# Substitutions in a nanobody against holo-[acyl-carrier-protein] synthase

The target is holo-[acyl-carrier-protein] synthase from Pseudomonadota.

Target sequence: MAIIGIGTDIVEIKRVERSYKQFGVKFAERILSERELQTKNFATHPVHYLAKRFAAKEAIMKALGTGLAKGVRFADFSVLNDENGRPYVEVSGVAAELLNNNNINQLHISISDEKNQAIAFSIAES

Starting nanobody, numbered sequentially: QVQLQESGGGLVQAGGSLRLSCAASGYTIANNYIAWYRQAPGKEREFVAAIEFFDSTRYADSVKGRFTISRDNAKNTVYLQMNSLKPEDTAVYYCAALEQYRGKVNWYWGQGTQVTVSS

In silico complex, binder last:
Amino acid sequence: MAIIGIGTDIVEIKRVERSYKQFGVKFAERILSERELQTKNFATHPVHYLAKRFAAKEAIMKALGTGLAKGVRFADFSVLNDENGRPYVEVSGVAAELLNNNNINQLHISISDEKNQAIAFSIAES
Amino acid sequence: QVQLQESGGGLVQAGGSLRLSCAASGYTIANNYIAWYRQAPGKEREFVAAIEFFDSTRYADSVKGRFTISRDNAKNTVYLQMNSLKPEDTAVYYCAALEQYRGKVNWYWGQGTQVTVSS
Repeated sequence: MAIIGIGTDIVEIKRVERSYKQFGVKFAERILSERELQTKNFATHPVHYLAKRFAAKEAIMKALGTGLAKGVRFADFSVLNDENGRPYVEVSGVAAELLNNNNINQLHISISDEKNQAIAFSIAES
Repeated sequence: QVQLQESGGGLVQAGGSLRLSCAASGYTIANNYIAWYRQAPGKEREFVAAIEFFDSTRYADSVKGRFTISRDNAKNTVYLQMNSLKPEDTAVYYCAALEQYRGKVNWYWGQGTQVTVSS
């Protein structure tokens, strides 16, 4: 087991709010997978949900390396919650191909937020 | 125990067609990520096509318009219809199935089926 990479990202929630107000569902669809779009958390708290997922997916992309991430969309990742509320990641599309080609078998994710900011941290392991 | 068994490979003239099958046992293909990969001698394994949630499909640029991936959930089988075959399509074709749990990712692979396209 080896760490392939780590990544972190921080996002201002007001920037996400402005983008969501301007572009609506199209902005959300650029960030969220179909599974994430169907969650109650998105439906009830869309701006915070989007900010957390944007930070998480930026962190994941950094952990995977920018050069290895060519063609990977944010929507290729689903950041979901287990029964205890802990976030975890599932992959599809080009992201699934990337993980397979690079023998990455685990993505870790941690997310925190407050009134003004969301931060995420990711580890990719082989 | 997950098993994937490819079939339908063979020798075909350029311009011809073949249909590959991937039969799964111990793994349900419905609503899951299943892909075809191929490997030519001396080359790295490369992505060919995938079928995903809600039967969404994706293709490598080199096969787009010529190959079609599909599945029959009742037979627990994924297909790759290959039309307008070229010598460059000569390879061993592998079926791959993705299993995910709580951020852990596993791939299951079949043994492969040889496709040879003669000019």

All structures and binding effects here are predicted rather than measured, and could be mistaken.

## Lys104Arg and Val105Phe

Q: Do Lys104Arg and Val105Phe, made together in the binder's CDR3, favour binding or disfavour it?

A: They are predicted to favour it. Phe105 keeps valine's backbone hydrogen bond with target Asn105, and also reaches the target's Val91, Leu99, Gln106 and Leu107. Arg104 rests against target Gln106, which lysine only grazes, although the backbones of binder Arg102 and Gly103 lose their bonds to that glutamine. Covering a hydrophobic patch with a ring plausibly helps, but neither substitution is tested alone. This mutant becomes the template, the best design so far, on which further substitutions are made.

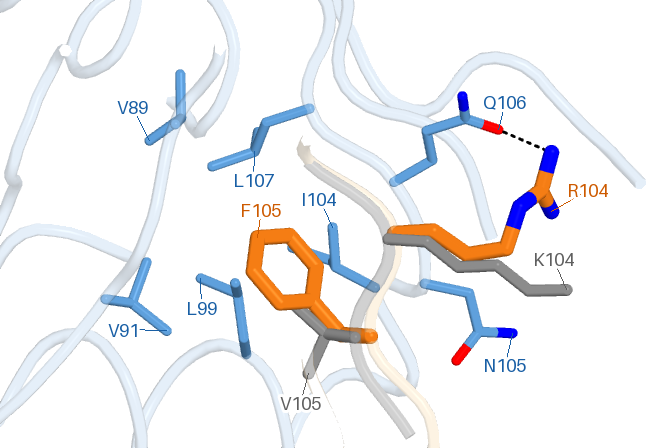
Lys104Arg and Val105Phe, with old side chains gray, new ones orange and target residues, including Val91, Leu99 and Gln106, blue. These views use one predicted model apiece and draw its polar contacts as dashes; a bond that most other predictions lack is treated as absent in the text.

## Gly103Trp

Q: Could you help me understand how Gly103Trp, in CDR3, affects recognition of the target?

A: Predicted recognition suffers. In the template, Gly103 forms backbone hydrogen bonds with target Val89 and Leu107. Tryptophan adds contact with target Gln106 and His108 but loses the Val89 bond, which suggests that its bulk disturbs the close fit between backbones. The template keeps glycine.

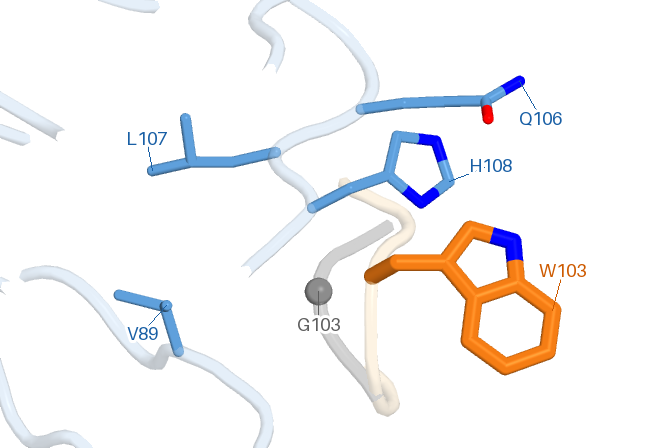
Gly103Trp with target Val89, Gln106, Leu107 and His108.

## Glu52Arg

Q: In the computational model, does Glu52Arg in CDR2 tighten or loosen the complex?

A: It loosens the modelled complex greatly. Glu52 hydrogen-bonds to the backbone of target Gly93, in a loop, whereas arginine merely lies against neighbouring Ser92. A carboxylate can accept a hydrogen bond from a backbone amide and an arginine side chain cannot, which may explain the loss. Glu52 stays.

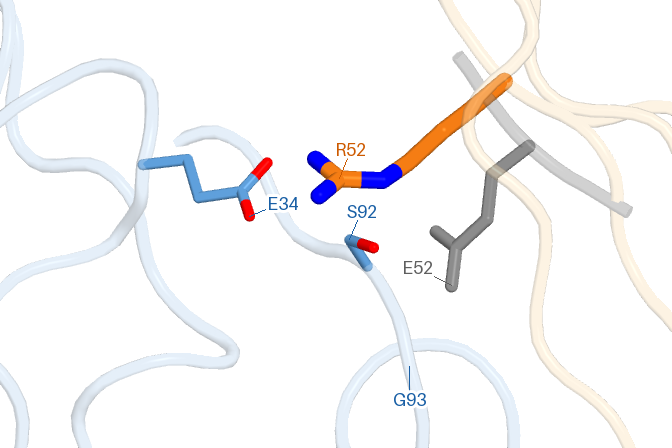
Glu52Arg with target Glu34, Ser92 and Gly93.

## Arg102Leu

Q: How would binding shift if the binder took on Arg102Leu in CDR3?

A: It would probably not shift, according to the prediction. Arg102 forms salt bridges with target Asp82 and Glu83 and leans on Tyr88. Leucine retains only the tyrosine contact, while binder Arg58 gains packing against target Glu97. These salt bridges seem to add little, perhaps because water competes for the charges. The template is unchanged.

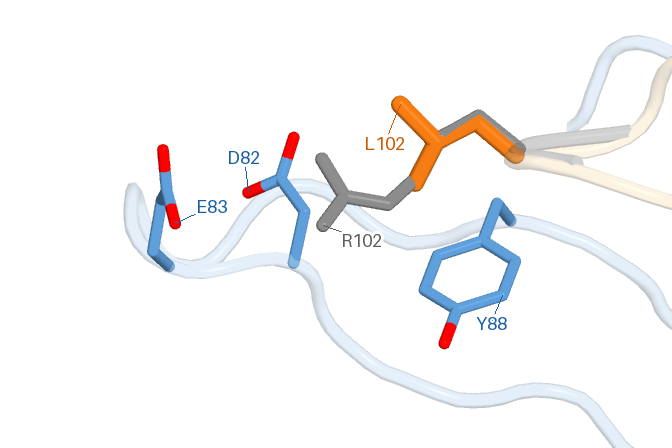
Arg102Leu with target Asp82, Glu83 and Tyr88.

## Gly103Thr

Q: Where does the Gly103Thr mutant stand relative to the template?

A: Behind it in predicted binding. Threonine hydrogen-bonds to target Gln106, touches His108 and preserves the backbone bond with Leu107. Yet the bond with target Val89 disappears, as it does with tryptophan, so even a modest side chain appears to be too much here. Glycine is retained.

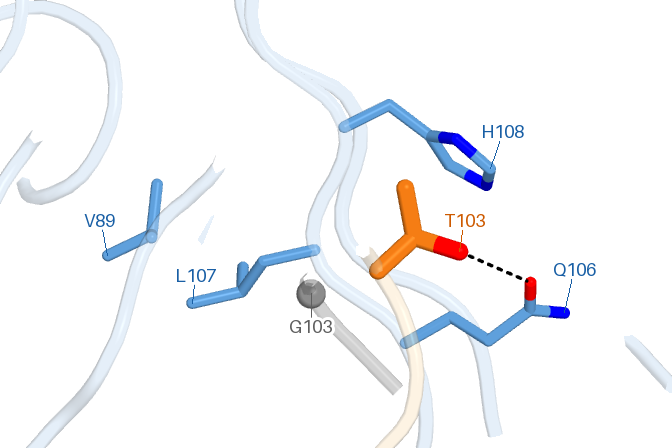
Gly103Thr with target Val89, Gln106, Leu107 and His108.

## Arg58Met and Gln100Met

Q: Do Arg58Met in CDR2 and Gln100Met in CDR3 together favour binding or disfavour it?

A: They strongly disfavour it in the model. Met58 still lies against target Gly93 and Val94 but cannot make arginine's salt bridge with Glu97. Met100 touches target Glu90 and Val91 but lacks glutamine's hydrogen bond to the Val91 backbone. Binder Gly103 also loses its bond with target Val89. Nonpolar contact seems a poor replacement for these polar links, though the blame cannot be divided between the substitutions. Neither is kept.

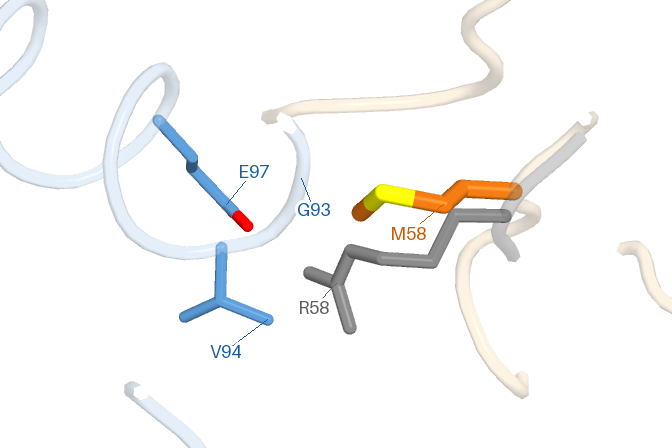
Arg58Met with target Gly93, Val94 and Glu97.

## Trp107Ser

Q: What does Trp107Ser, in CDR3, do to recognition of the target?

A: Recognition is predicted to improve. Tryptophan sits against Ala96 and Asn100 on a target helix, whereas serine hydrogen-bonds to Asn100. Binder Tyr37 now also presses on target Asn100 and Asn101, and the backbone of binder Ala97 bonds to that same Asn100. A small polar residue may let the helix settle closer to the nanobody. This mutant becomes the template.

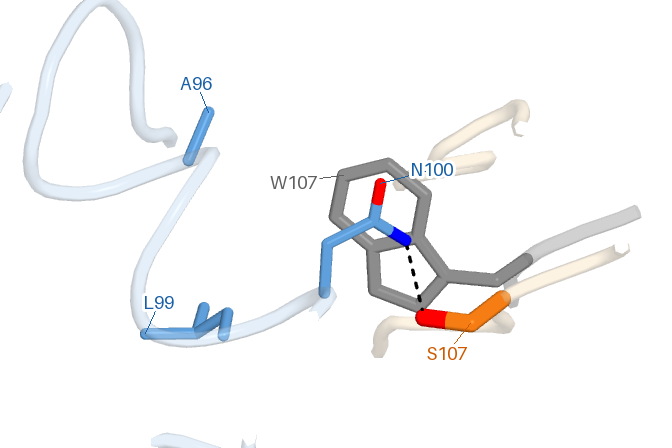
Trp107Ser with target Ala96, Leu99 and Asn100.

## Ala97Gly

Q: Does Ala97Gly, in CDR3, tighten or loosen the modelled complex?

A: Neither; the modelled complex is about as tight as before. Binder residue 97 bonds to target Asn100 through its backbone, which glycine does too, so the methyl group appears dispensable. The template keeps alanine.

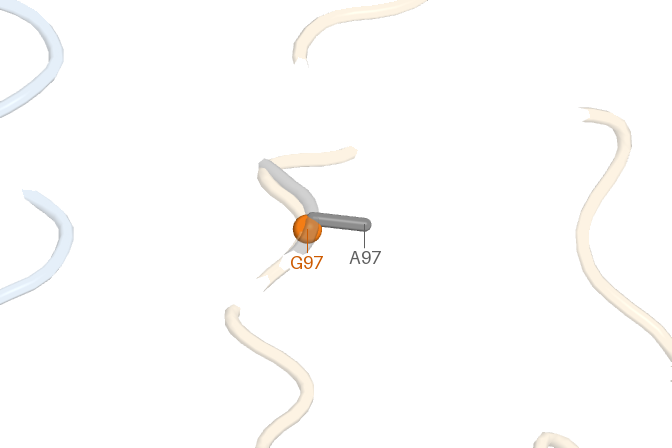
Ala97Gly, with no target residue near enough to be drawn.

## Arg104Tyr

Q: How would binding shift with Arg104Tyr in CDR3?

A: It is expected to stay about the same. Tyrosine rests on target Gln106, as arginine does, and adds a hydrogen bond to it. That bond may only replace one with water, and a positive charge seems unnecessary here. Arg104 remains.

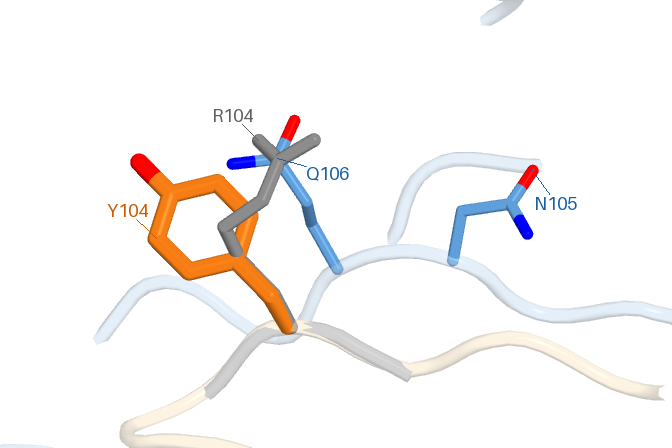
Arg104Tyr with target Asn105 and Gln106.

## Phe54Gly

Q: Would you tell me where the CDR2 mutant Phe54Gly stands relative to the template?

A: Ahead of it in predicted binding. Phe54 touches target Glu34 in the starting design but has no persistent partner in the template, and glycine has none either. The gains lie elsewhere: binder Tyr33 meets target Asn100, binder Arg45 bonds to the backbone of target Asn101, and binder Arg58 lies against target Glu97. The nanobody may seat itself differently, but contacts at position 54 do not explain the result. This mutant becomes the template.

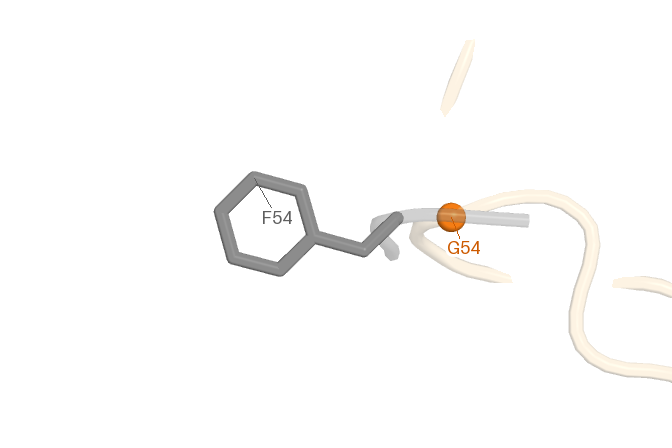
Phe54Gly, with no target residue near enough to be drawn.

## Gly103Arg

Q: Does Gly103Arg favour binding or disfavour it?

A: It is predicted to disfavour it. Arginine gains a salt bridge with target Asp82 and a hydrogen bond to the Pro87 backbone, but sits against the target's like-charged Arg86. The backbone bond with target Leu107 survives, while that with Val89 is lost again. Repulsion may contribute, but the missing bond is the feature shared with tryptophan and threonine. Glycine stays.

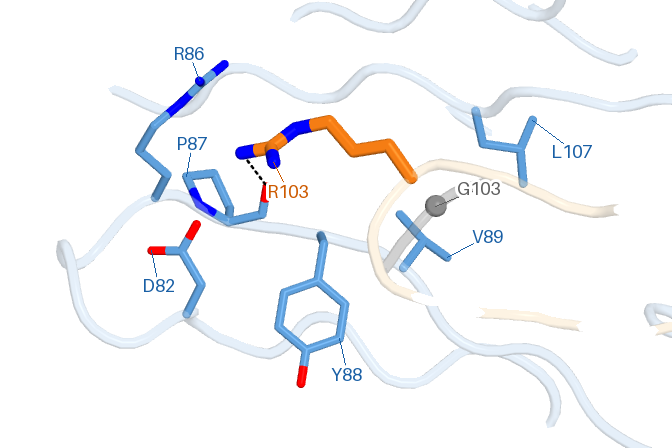
Gly103Arg with target Asp82, Arg86, Pro87, Val89 and Leu107.

## Tyr101Arg

Q: Could you explain the effect of Tyr101Arg, in CDR3, on recognition?

A: Predicted recognition looks essentially the same. Neither side chain makes lasting contact with the target, which probably accounts for the tolerance. The binder's neighbouring Gln100 simply shifts its packing from target Glu90 to Val91. The substitution is not carried forward.

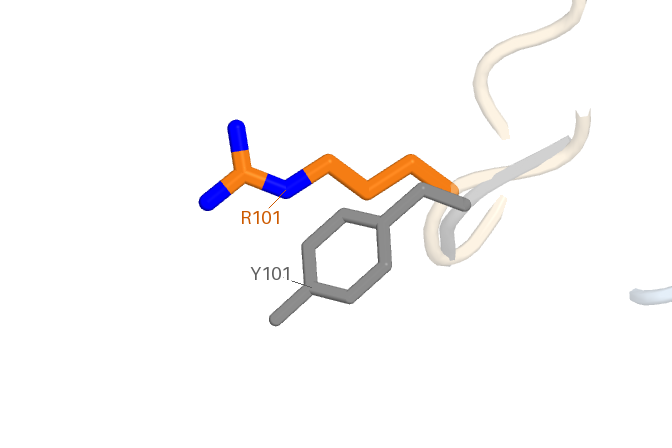
Tyr101Arg, with no target residue near enough to be drawn.

## Ser107Arg

Q: In the model, does Ser107Arg tighten or loosen the complex?

A: It loosens the modelled complex. Serine hydrogen-bonds to the side chain and backbone of target Asn100. Arginine instead lies along that residue and bonds to the target's Asn103 and Asn105 and the backbones of Leu99, Asn102 and Ile104. Meanwhile binder Tyr33 parts from target Asn100, and binder Arg45 loses its bonds to target Asn101. Like tryptophan, arginine may hold the helix away, at a cost its new bonds do not repay. Ser107 is kept.

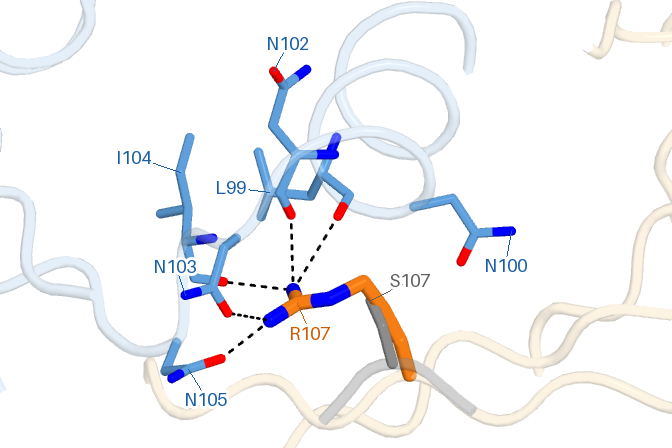
Ser107Arg with target Leu99, Asn100 and Asn102 through Asn105.

## Arg58Tyr

Q: How would binding shift if CDR2 took on Arg58Tyr?

A: It would likely weaken, by this prediction. Arg58 lies against target Val94 and forms a salt bridge with Glu97, while tyrosine touches only Gly93. Binder Leu98 also loses contact with target Leu99, and binder Trp109 its hydrogen bond to target Asn103. The earlier methionine also removes this salt bridge, so the charge pair probably matters. Arg58 remains.

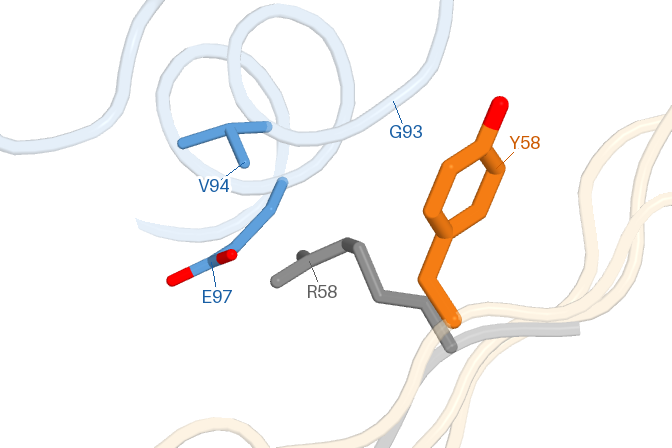
Arg58Tyr with target Gly93, Val94 and Glu97.

## Arg102Tyr and Ser107Trp

Q: Where does a mutant with both Arg102Tyr and Ser107Trp stand relative to the template?

A: Far behind it in predicted binding. Tyr102 stays against target Asp82 and Tyr88 but forfeits the salt bridge with Glu83. Trp107 trades serine's hydrogen bonds for contact with target Ala96 and Asn100, and binder Tyr33 and Tyr37 lose packing against that helix. Earlier mutants cast suspicion on tryptophan, but Tyr102 is not tested alone and may add to the damage. Neither substitution is kept.

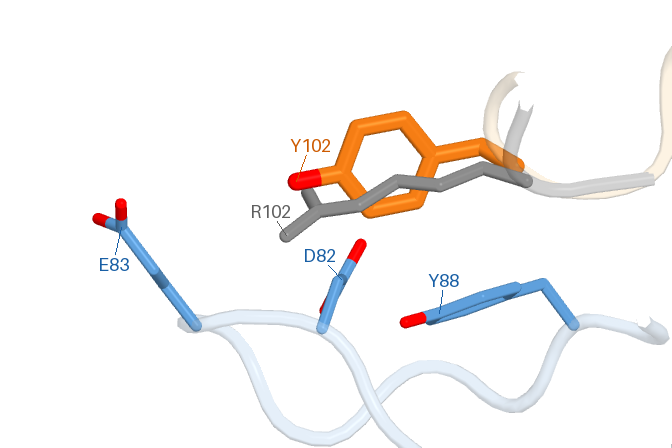
Arg102Tyr with target Asp82, Glu83 and Tyr88.

## The final design and what the target wants

The best design carries Phe54Gly, Lys104Arg, Val105Phe and Trp107Ser, and is predicted to bind far better than the starting nanobody, with an interface modelled with confidence.

Final sequence: QVQLQESGGGLVQAGGSLRLSCAASGYTIANNYIAWYRQAPGKEREFVAAIEFGDSTRYADSVKGRFTISRDNAKNTVYLQMNSLKPEDTAVYYCAALEQYRGRFNSYWGQGTQVTVSS

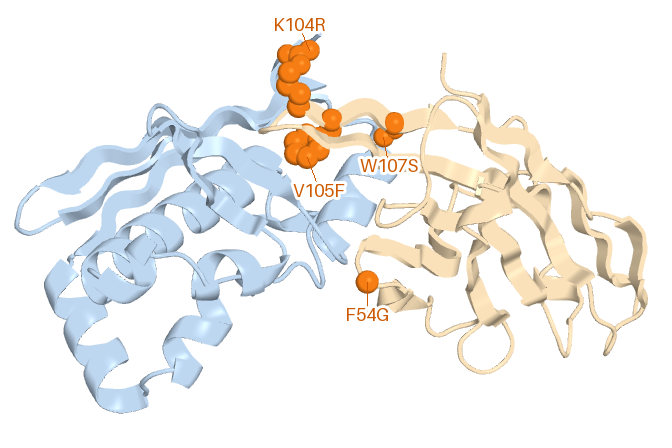
The final complex, with the target pale blue, the binder pale orange and side chains that differ from the start as orange spheres.

Along the target's strands, the predictions favour glycine at binder position 103, pairing with the backbones of target Val89 and Leu107. They also favour a large hydrophobic residue at 105, though phenylalanine is tested only alongside Arg104. Against the target helix, they favour a small polar residue at 107, which seems to let binder Tyr33, Tyr37 and Arg45 close around target Asn100 and Asn101.

They also favour keeping binder Glu52 as a hydrogen-bond partner for target Gly93, binder Arg58 as the countercharge to target Glu97 and, less certainly, binder Gln100 for the backbone of target Val91. Glycine is preferred to phenylalanine at 54 for unclear reasons, while binder positions 97, 101, 102 and 104 tolerate the single substitutions tried.

The changes to avoid, in these models, are a side chain at 103, bulk at 107, charge reversal at 52 and loss of charge at 58. A residue that gains contacts of its own can still weaken predicted binding when backbone bonds or its neighbours' contacts are lost.